Nanobody designs against an Onygenales Myb-like domain-containing protein

Target sequence: MHGKWTAEEDIFVATLRLGTDLTWREIETEFNQRFPSATPKDLESRYNKGLKPSRHVPVDNRRISDIIDDYRHYGPPEGETSAAREILQQALSILDGFPLRRLWY

Starting nanobody: QVQLQESGGGLVQPGGSLRLSCAASGDTSNIISMGWYRQAPGHQRELVAVKGLFYNPKYTESVKGRFTISRDNARKMVYLQMNSLKPEDTAVYYCNARTLSRVGGVYETYDYWGQGTQVTVSS

Predicted starting complex, target first:
């Protein structure tokens, strides 16, 4: 059982799930190289409970996953907050090593 | 709240080296980056180096090639190796930790600062 989820762990999981075609097993392999160990079930549970993007989220109520998903669909944001830019900078650096999903902006 | 404790400052001759260390404690789960800033008398605090977990370190131009930031995530430590020091590097060096938190549905960053450590480069 994984302990407390950190912001960096959340960005990593959301980024790989939203930005790649990796399976949960493949995400687990990458996660466990960098963080305290989690099972594929732990990762999927965290994603479903807290990281899965919601449809029609107002700009002032976005989570990490919503910010990444907006970028995936619409590309570089104009007027994005410093927090969102930090999240995206880390997400894009993660993705440098992985195949992107077909439908990126 | 995040507490930061710096160490490693001092007096060194031009061309010398110092290694700064900073330990983060408290509620560290939301730290997204750590880094170093500096402030010389009569100047504003300026970025020296910053490291998030996933992106390459960023440096201000005047220290590139001479300073190296590194981060030990397990120990919540950040280091600054300063080589080829020059008199213009003289300043108080501050450790920074930037956190990511969600307030009223909006993500915000907040910066935490150490108390600073003096670095003096003098003949």
């Amino acid at each position: 059982m994984h302990g407390k989820w950190t912001a960096e762990e959340d960005i990593f999981v959301a980024t790989l799930r939203l930005g790649t075609d990796l399976t949960w097993r493949e995400i687990e392999t990458e996660f466990n190289q960098r963080f305290p160990s989690a099972t594929p079930k732990d990762l999927e549970s965290r994603y479903n409970k807290g990281l899965k993007p919601s449809r029609h989220v107002p700009v002032d109520n976005r989570r990490i996953s919503d910010i990444i998903d907006d970028y995936r669909h619409y590309g570089p944001p104009e007027g994005e907050t410093s927090a969102a830019r930090e999240i995206l900078q880390q997400a894009l650096s993660i993705l440098d090593g992985f195949p992107l999903r077909r439908l990126w902006y | 709240q995040v507490q930061l404790q710096e160490s490693g400052g001092g007096l060194v001759q031009p061309g010398g080296s110092l290694r700064l260390s900073c330990a983060a404690s408290g509620d560290t789960s939301n730290i997204i980056s750590m880094g170093w800033y500096r402030q010389a008398p009569g100047h504003q605090r300026e970025l020296v180096a910053v490291k998030g977990l996933f992106y390459n370190p960023k440096y201000t131009e005047s220290v590139k090639g001479r300073f190296t930031i590194s981060r030990d995530n397990a120990r919540k430590m950040v280091y600054l190796q300063m080589n080829s020091l020059k008199p213009e590097d003289t300043a108080v060096y501050y450790c920074n930790a930037r956190t990511l938190s969600r307030v009223g549905g909006v993500y915000e960053t907040y910066d935490y600062w150490g108390q600073g450590t003096q670095v003096t480069v003098s003949s």

The site comprised the target's N-terminal residues from K4 to F12, F35, the stretch around R62–I67, and T81 with the helix following it. The nanobody reached it with all three CDRs and framework residue R71. Numbering is sequential along each chain, not by an antibody scheme. All structures and binding outcomes were computed rather than measured.

Design 1. Evaluated L100I in CDR3. This binder was predicted to bind more strongly than the running best, here the starting nanobody. Leucine had packed against target I64, A83 and I87; isoleucine kept the last two and touched A7 in place of I64. Binder F54 also gained a backbone hydrogen bond to target Q90. The β-branched shape probably suited this hydrophobic patch, and the change was carried forward.

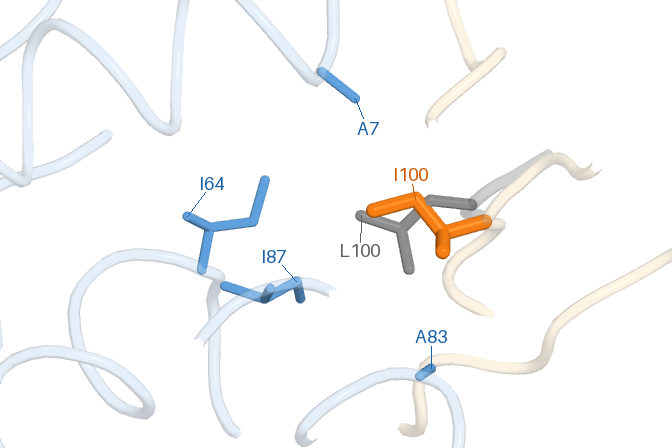
L100I beside target A7, I64, A83 and I87, with the old side chain gray, the new one orange and target residues blue. In every panel, a dashed line is a polar contact in that particular model; the description keeps to bonds found in a majority of the models.

Design 2. Y107S, in CDR3, improved predicted target engagement relative to the running best. Tyrosine had rested on target R63, I64, I67 and I87, whereas serine touched T81 and hydrogen-bonded to it through the backbone. Binder R102 traded its hydrogen bonds to target N61 and R62 for one to the W5 backbone, plus packing on T6 and A7. Removing the ring seemed to let the loop settle differently. The running best now carried L100I and Y107S.

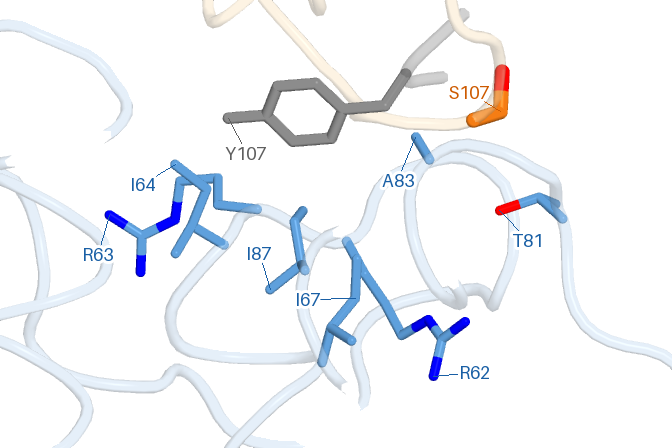
Y107S with target R63, I64, I67, T81 and I87.

Design 3. The predicted binding outcome for N30H in CDR1, against the running best, was a large loss. Both asparagine and histidine only grazed target A7. Binder R102 lost its packing on target I64, but the contacts did little to explain so large a drop.

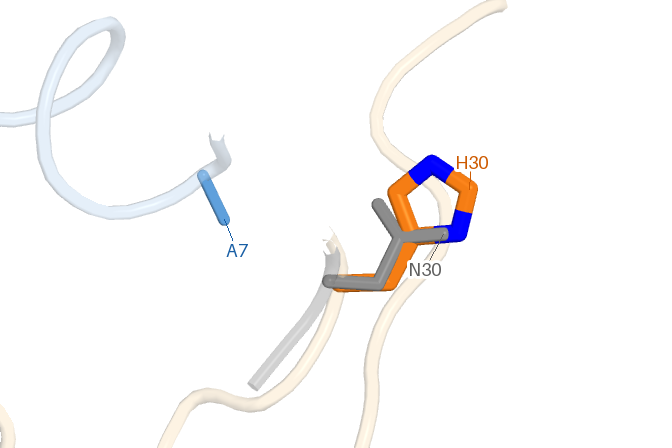
N30H near target A7.

Design 4. Evaluated I100M in CDR3. This binder was predicted to bind far more weakly than the running best. Isoleucine had by then been packing on target A7, I64, A83 and I87; methionine yielded no reliable complex. Hydrophobicity alone was apparently not enough, and a longer, flexible side chain may have fitted the patch poorly.

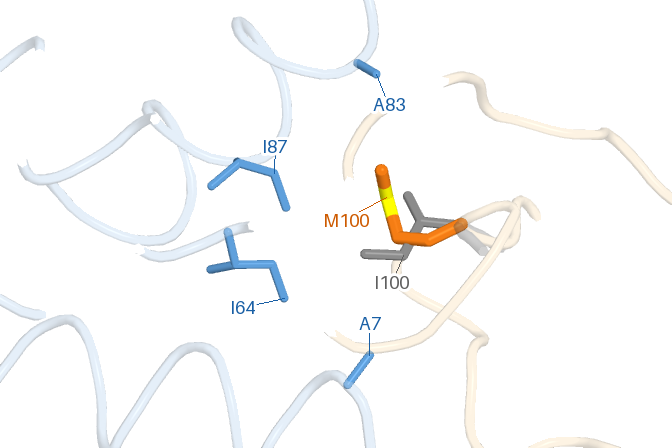
I100M among target A7, I64, A83 and I87.

Design 5. R102D, in CDR3, reduced predicted engagement relative to the running best. Arginine had formed a salt bridge with target D10, hydrogen-bonded to the W5 backbone and packed on T6, A7 and I64, despite lying near the like-charged R46. Aspartate held no consistent contact, probably lacking both the reach and the charge for those partners.

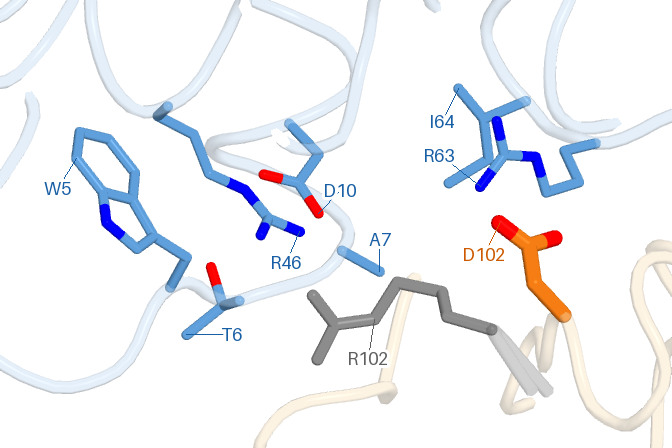
R102D with target W5, T6, A7, D10, R46 and I64.

Design 6. For N30I in CDR1, the predicted outcome against the running best was a large loss. Asparagine had scarcely met target A7, yet the isoleucine variant could not be placed with confidence. This suggested a role for asparagine in shaping the binder's own loop.

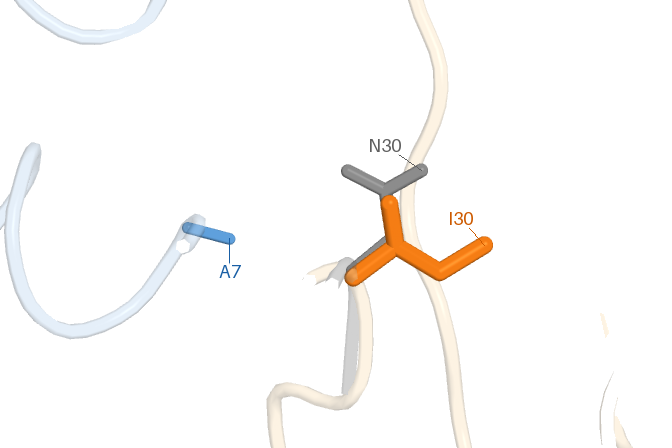
N30I laid onto the earlier design's pose, near target A7.

Design 7. Evaluated R102G in CDR3. Binding was predicted to be much weaker than for the running best. Glycine replaced none of arginine's contacts, including the salt bridge to target D10, and binder V106 lost its packing on target R63. Added loop flexibility might explain why this cost more than aspartate.

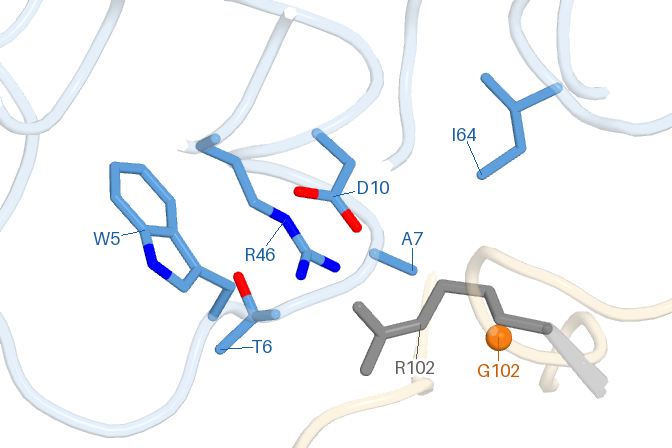
R102G with target W5, T6, A7, D10, R46 and I64.

Design 8. E108Y, in CDR3, sharply reduced predicted engagement relative to the running best. Glutamate had only brushed target S82 and A83, and tyrosine gave no dependable pose. Such light contacts left the result unexplained, though a bulky ring could have disturbed the loop.

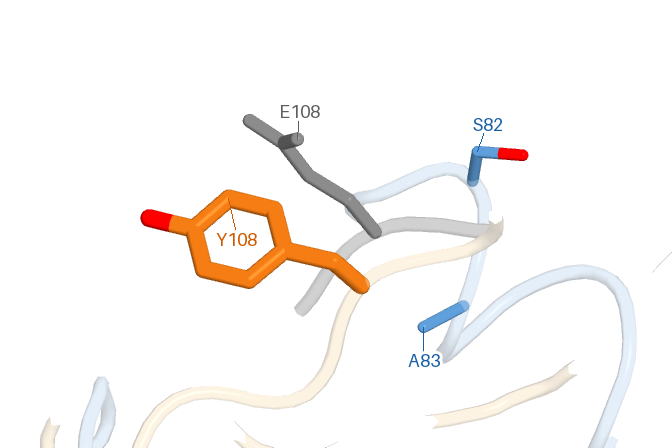
E108Y near target S82 and A83.

Design 9. The predicted outcome for Y55V in CDR2, compared with the running best, was a wash. Valine kept tyrosine's packing on target Q89 and Q90 but gave up its hydrogen bond and packing with E86. Binder T109 also lost a hydrogen bond to target S82. The ring and hydroxyl thus appeared dispensable, but with no gain the change was not kept.

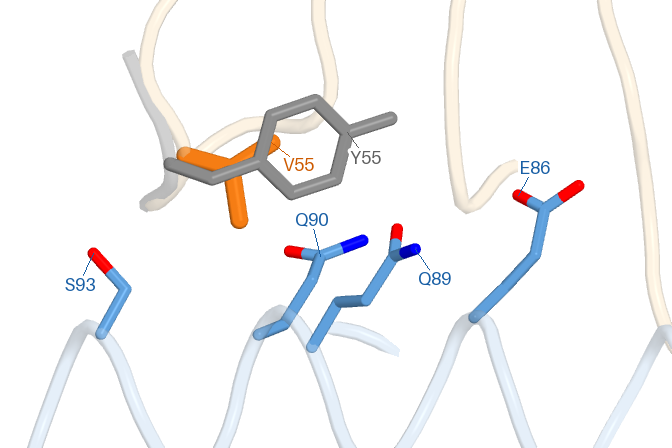
Y55V beside target E86, Q89, Q90 and S93.

Design 10. Evaluated F54R in CDR2. This binder was predicted to bind far more weakly than the running best. Phenylalanine had packed against target F12, F35, Q90 and I94, with a backbone hydrogen bond to Q90. Arginine left the binding mode uncertain, plausibly because burying a charge among aromatic and aliphatic side chains is costly.

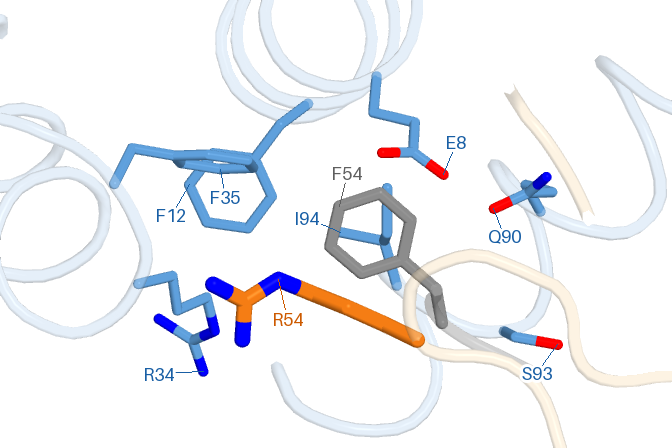
F54R laid onto the earlier design's pose, with target F12, F35, Q90 and I94.

Design 11. I32Y, in CDR1, greatly reduced predicted engagement relative to the running best. Isoleucine had lain against target E86 while its backbone hydrogen-bonded to Q90. No trustworthy complex emerged with tyrosine, which may have been too large for a position so close to the helix.

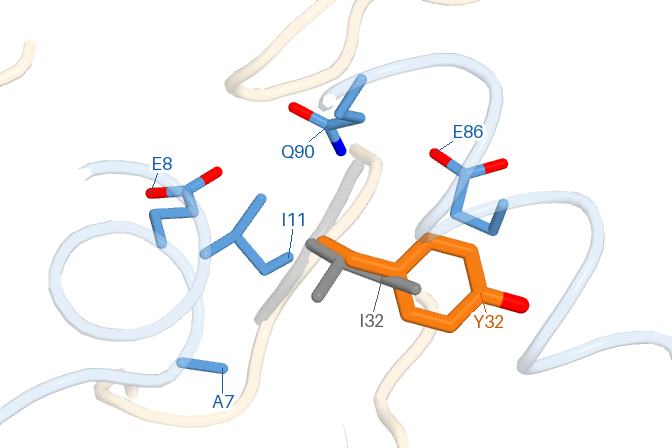
I32Y laid onto the earlier design's pose, with target I11, E86 and Q90.

Design 12. With the running best as the comparison, S107T in CDR3 was a predicted loss. Threonine abandoned serine's contacts with target T81, instead hydrogen-bonding to the R62 backbone and packing on I67 and A83. Binder V106 gained packing on target D60 but lost its backbone bond to R62, and binder I100 lost target A7 and I64. One extra methyl group seemed enough to shift the loop.

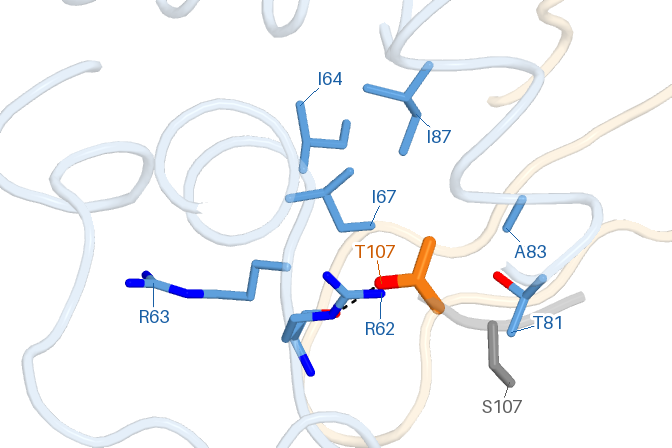
S107T with target R62, I67, T81 and A83.

Design 13. Evaluated R102F in CDR3. This binder was predicted to bind more weakly than the running best. Of arginine's contacts, phenylalanine retained only target I64, although binder S29 gained a hydrogen bond to target K4. Bulk apparently could not replace the polar links to target D10 and W5.

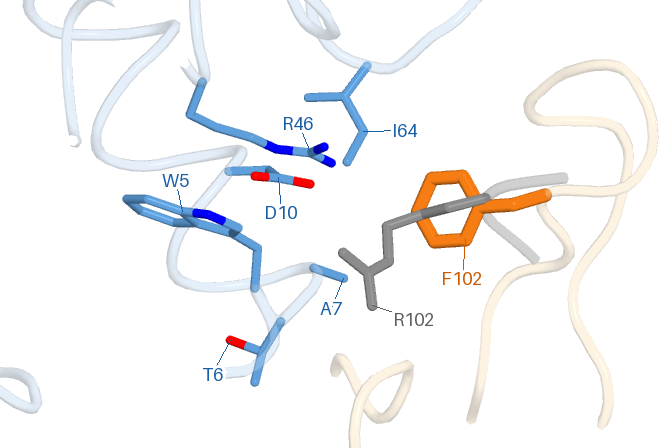
R102F with target W5, D10 and I64.

Design 14. N30P, in CDR1, lowered predicted engagement far below that of the running best. Asparagine's faint contact with target A7 gave way to a complex that could not be modelled reliably. Proline restricts the backbone and, like histidine and isoleucine, may have upset the loop beside binder S29, whose backbone hydrogen-bonded to target A7.

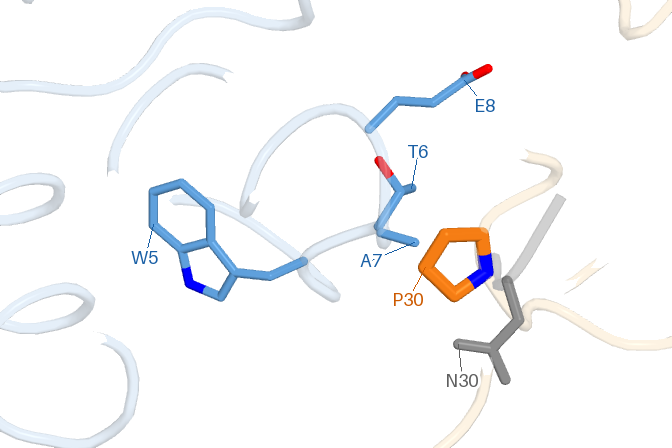
N30P laid onto the earlier design's pose, near target W5, T6, A7 and E8.

Design 15. The predicted outcome for I31S in CDR1, set against the running best, was a loss. Isoleucine had lightly touched target A7 and E8, and serine only A7. So small a difference explained little; isoleucine may have supported the loop from within.

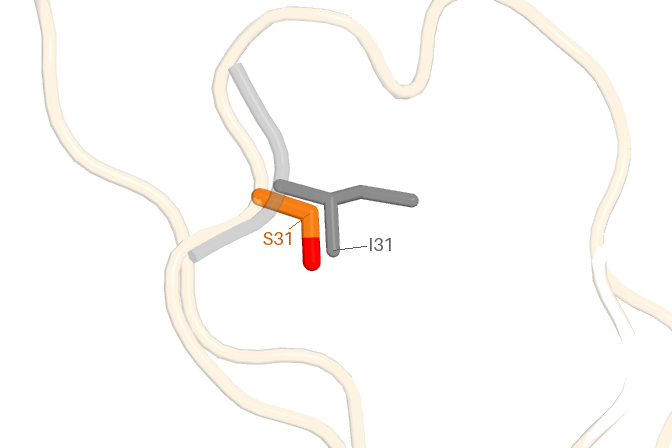
I31S, with no target residue close enough to be drawn.

Design 16. Evaluated F54K in CDR2. Binding was predicted to be far weaker than for the running best. Phenylalanine had nestled against target F12, F35, Q90 and I94, whereas lysine produced no credible pose. As with arginine, a positive charge seemed unsuited to this largely nonpolar pocket.

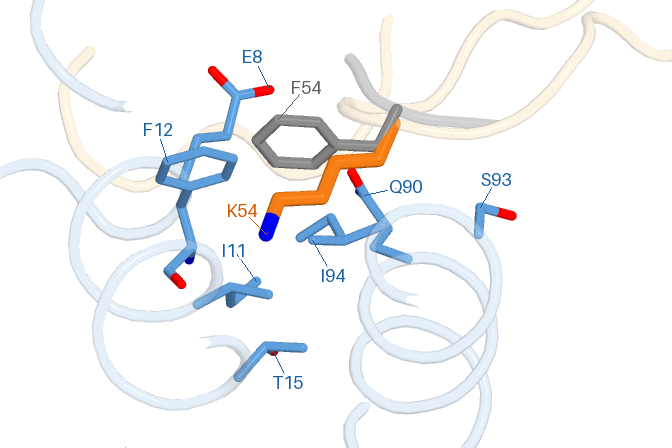
F54K laid onto the earlier design's pose, with target I11, F12, Q90 and I94.

The best overall was design 2, carrying L100I and Y107S. It had a confidently modelled interface and was predicted to bind far more strongly than the starting nanobody.

Final sequence: QVQLQESGGGLVQPGGSLRLSCAASGDTSNIISMGWYRQAPGHQRELVAVKGLFYNPKYTESVKGRFTISRDNARKMVYLQMNSLKPEDTAVYYCNARTISRVGGVSETYDYWGQGTQVTVSS

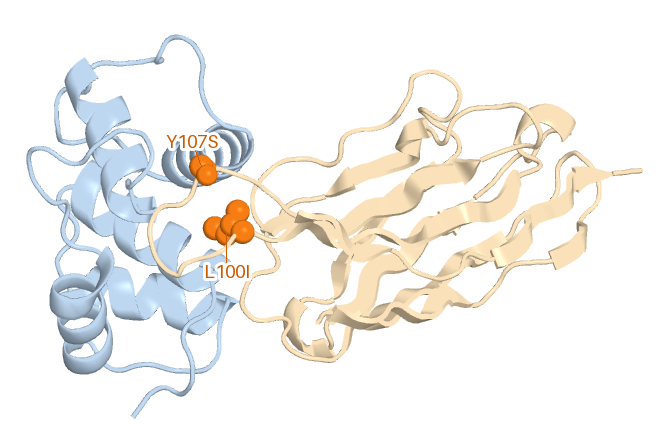
The whole final complex, with the target pale blue, the binder pale orange and side chains that differ from the start as orange spheres.

Against this target, the predictions favored two hydrophobic anchors on the binder: phenylalanine at 54, against target F12, F35 and I94, and isoleucine at 100, against target A7, I64, A83 and I87. They also favored a long, positive arginine at binder 102, reaching target D10 and W5, a small serine at 107 beside target T81, and isoleucine at 32 against target E86. Binder 55 tolerated valine. Salt bridges from binder D27 to target K4 and binder R71 to target E8 appeared in both the starting and final models but were never tested.

The predictions disfavored, on the binder, positive charge at 54, methionine at 100, tyrosine at 32, side chains larger than serine at 107 and every tested replacement of R102. They also favored keeping binder N30, I31 and E108, whose substitution weakened modelled binding even though they hardly met the target.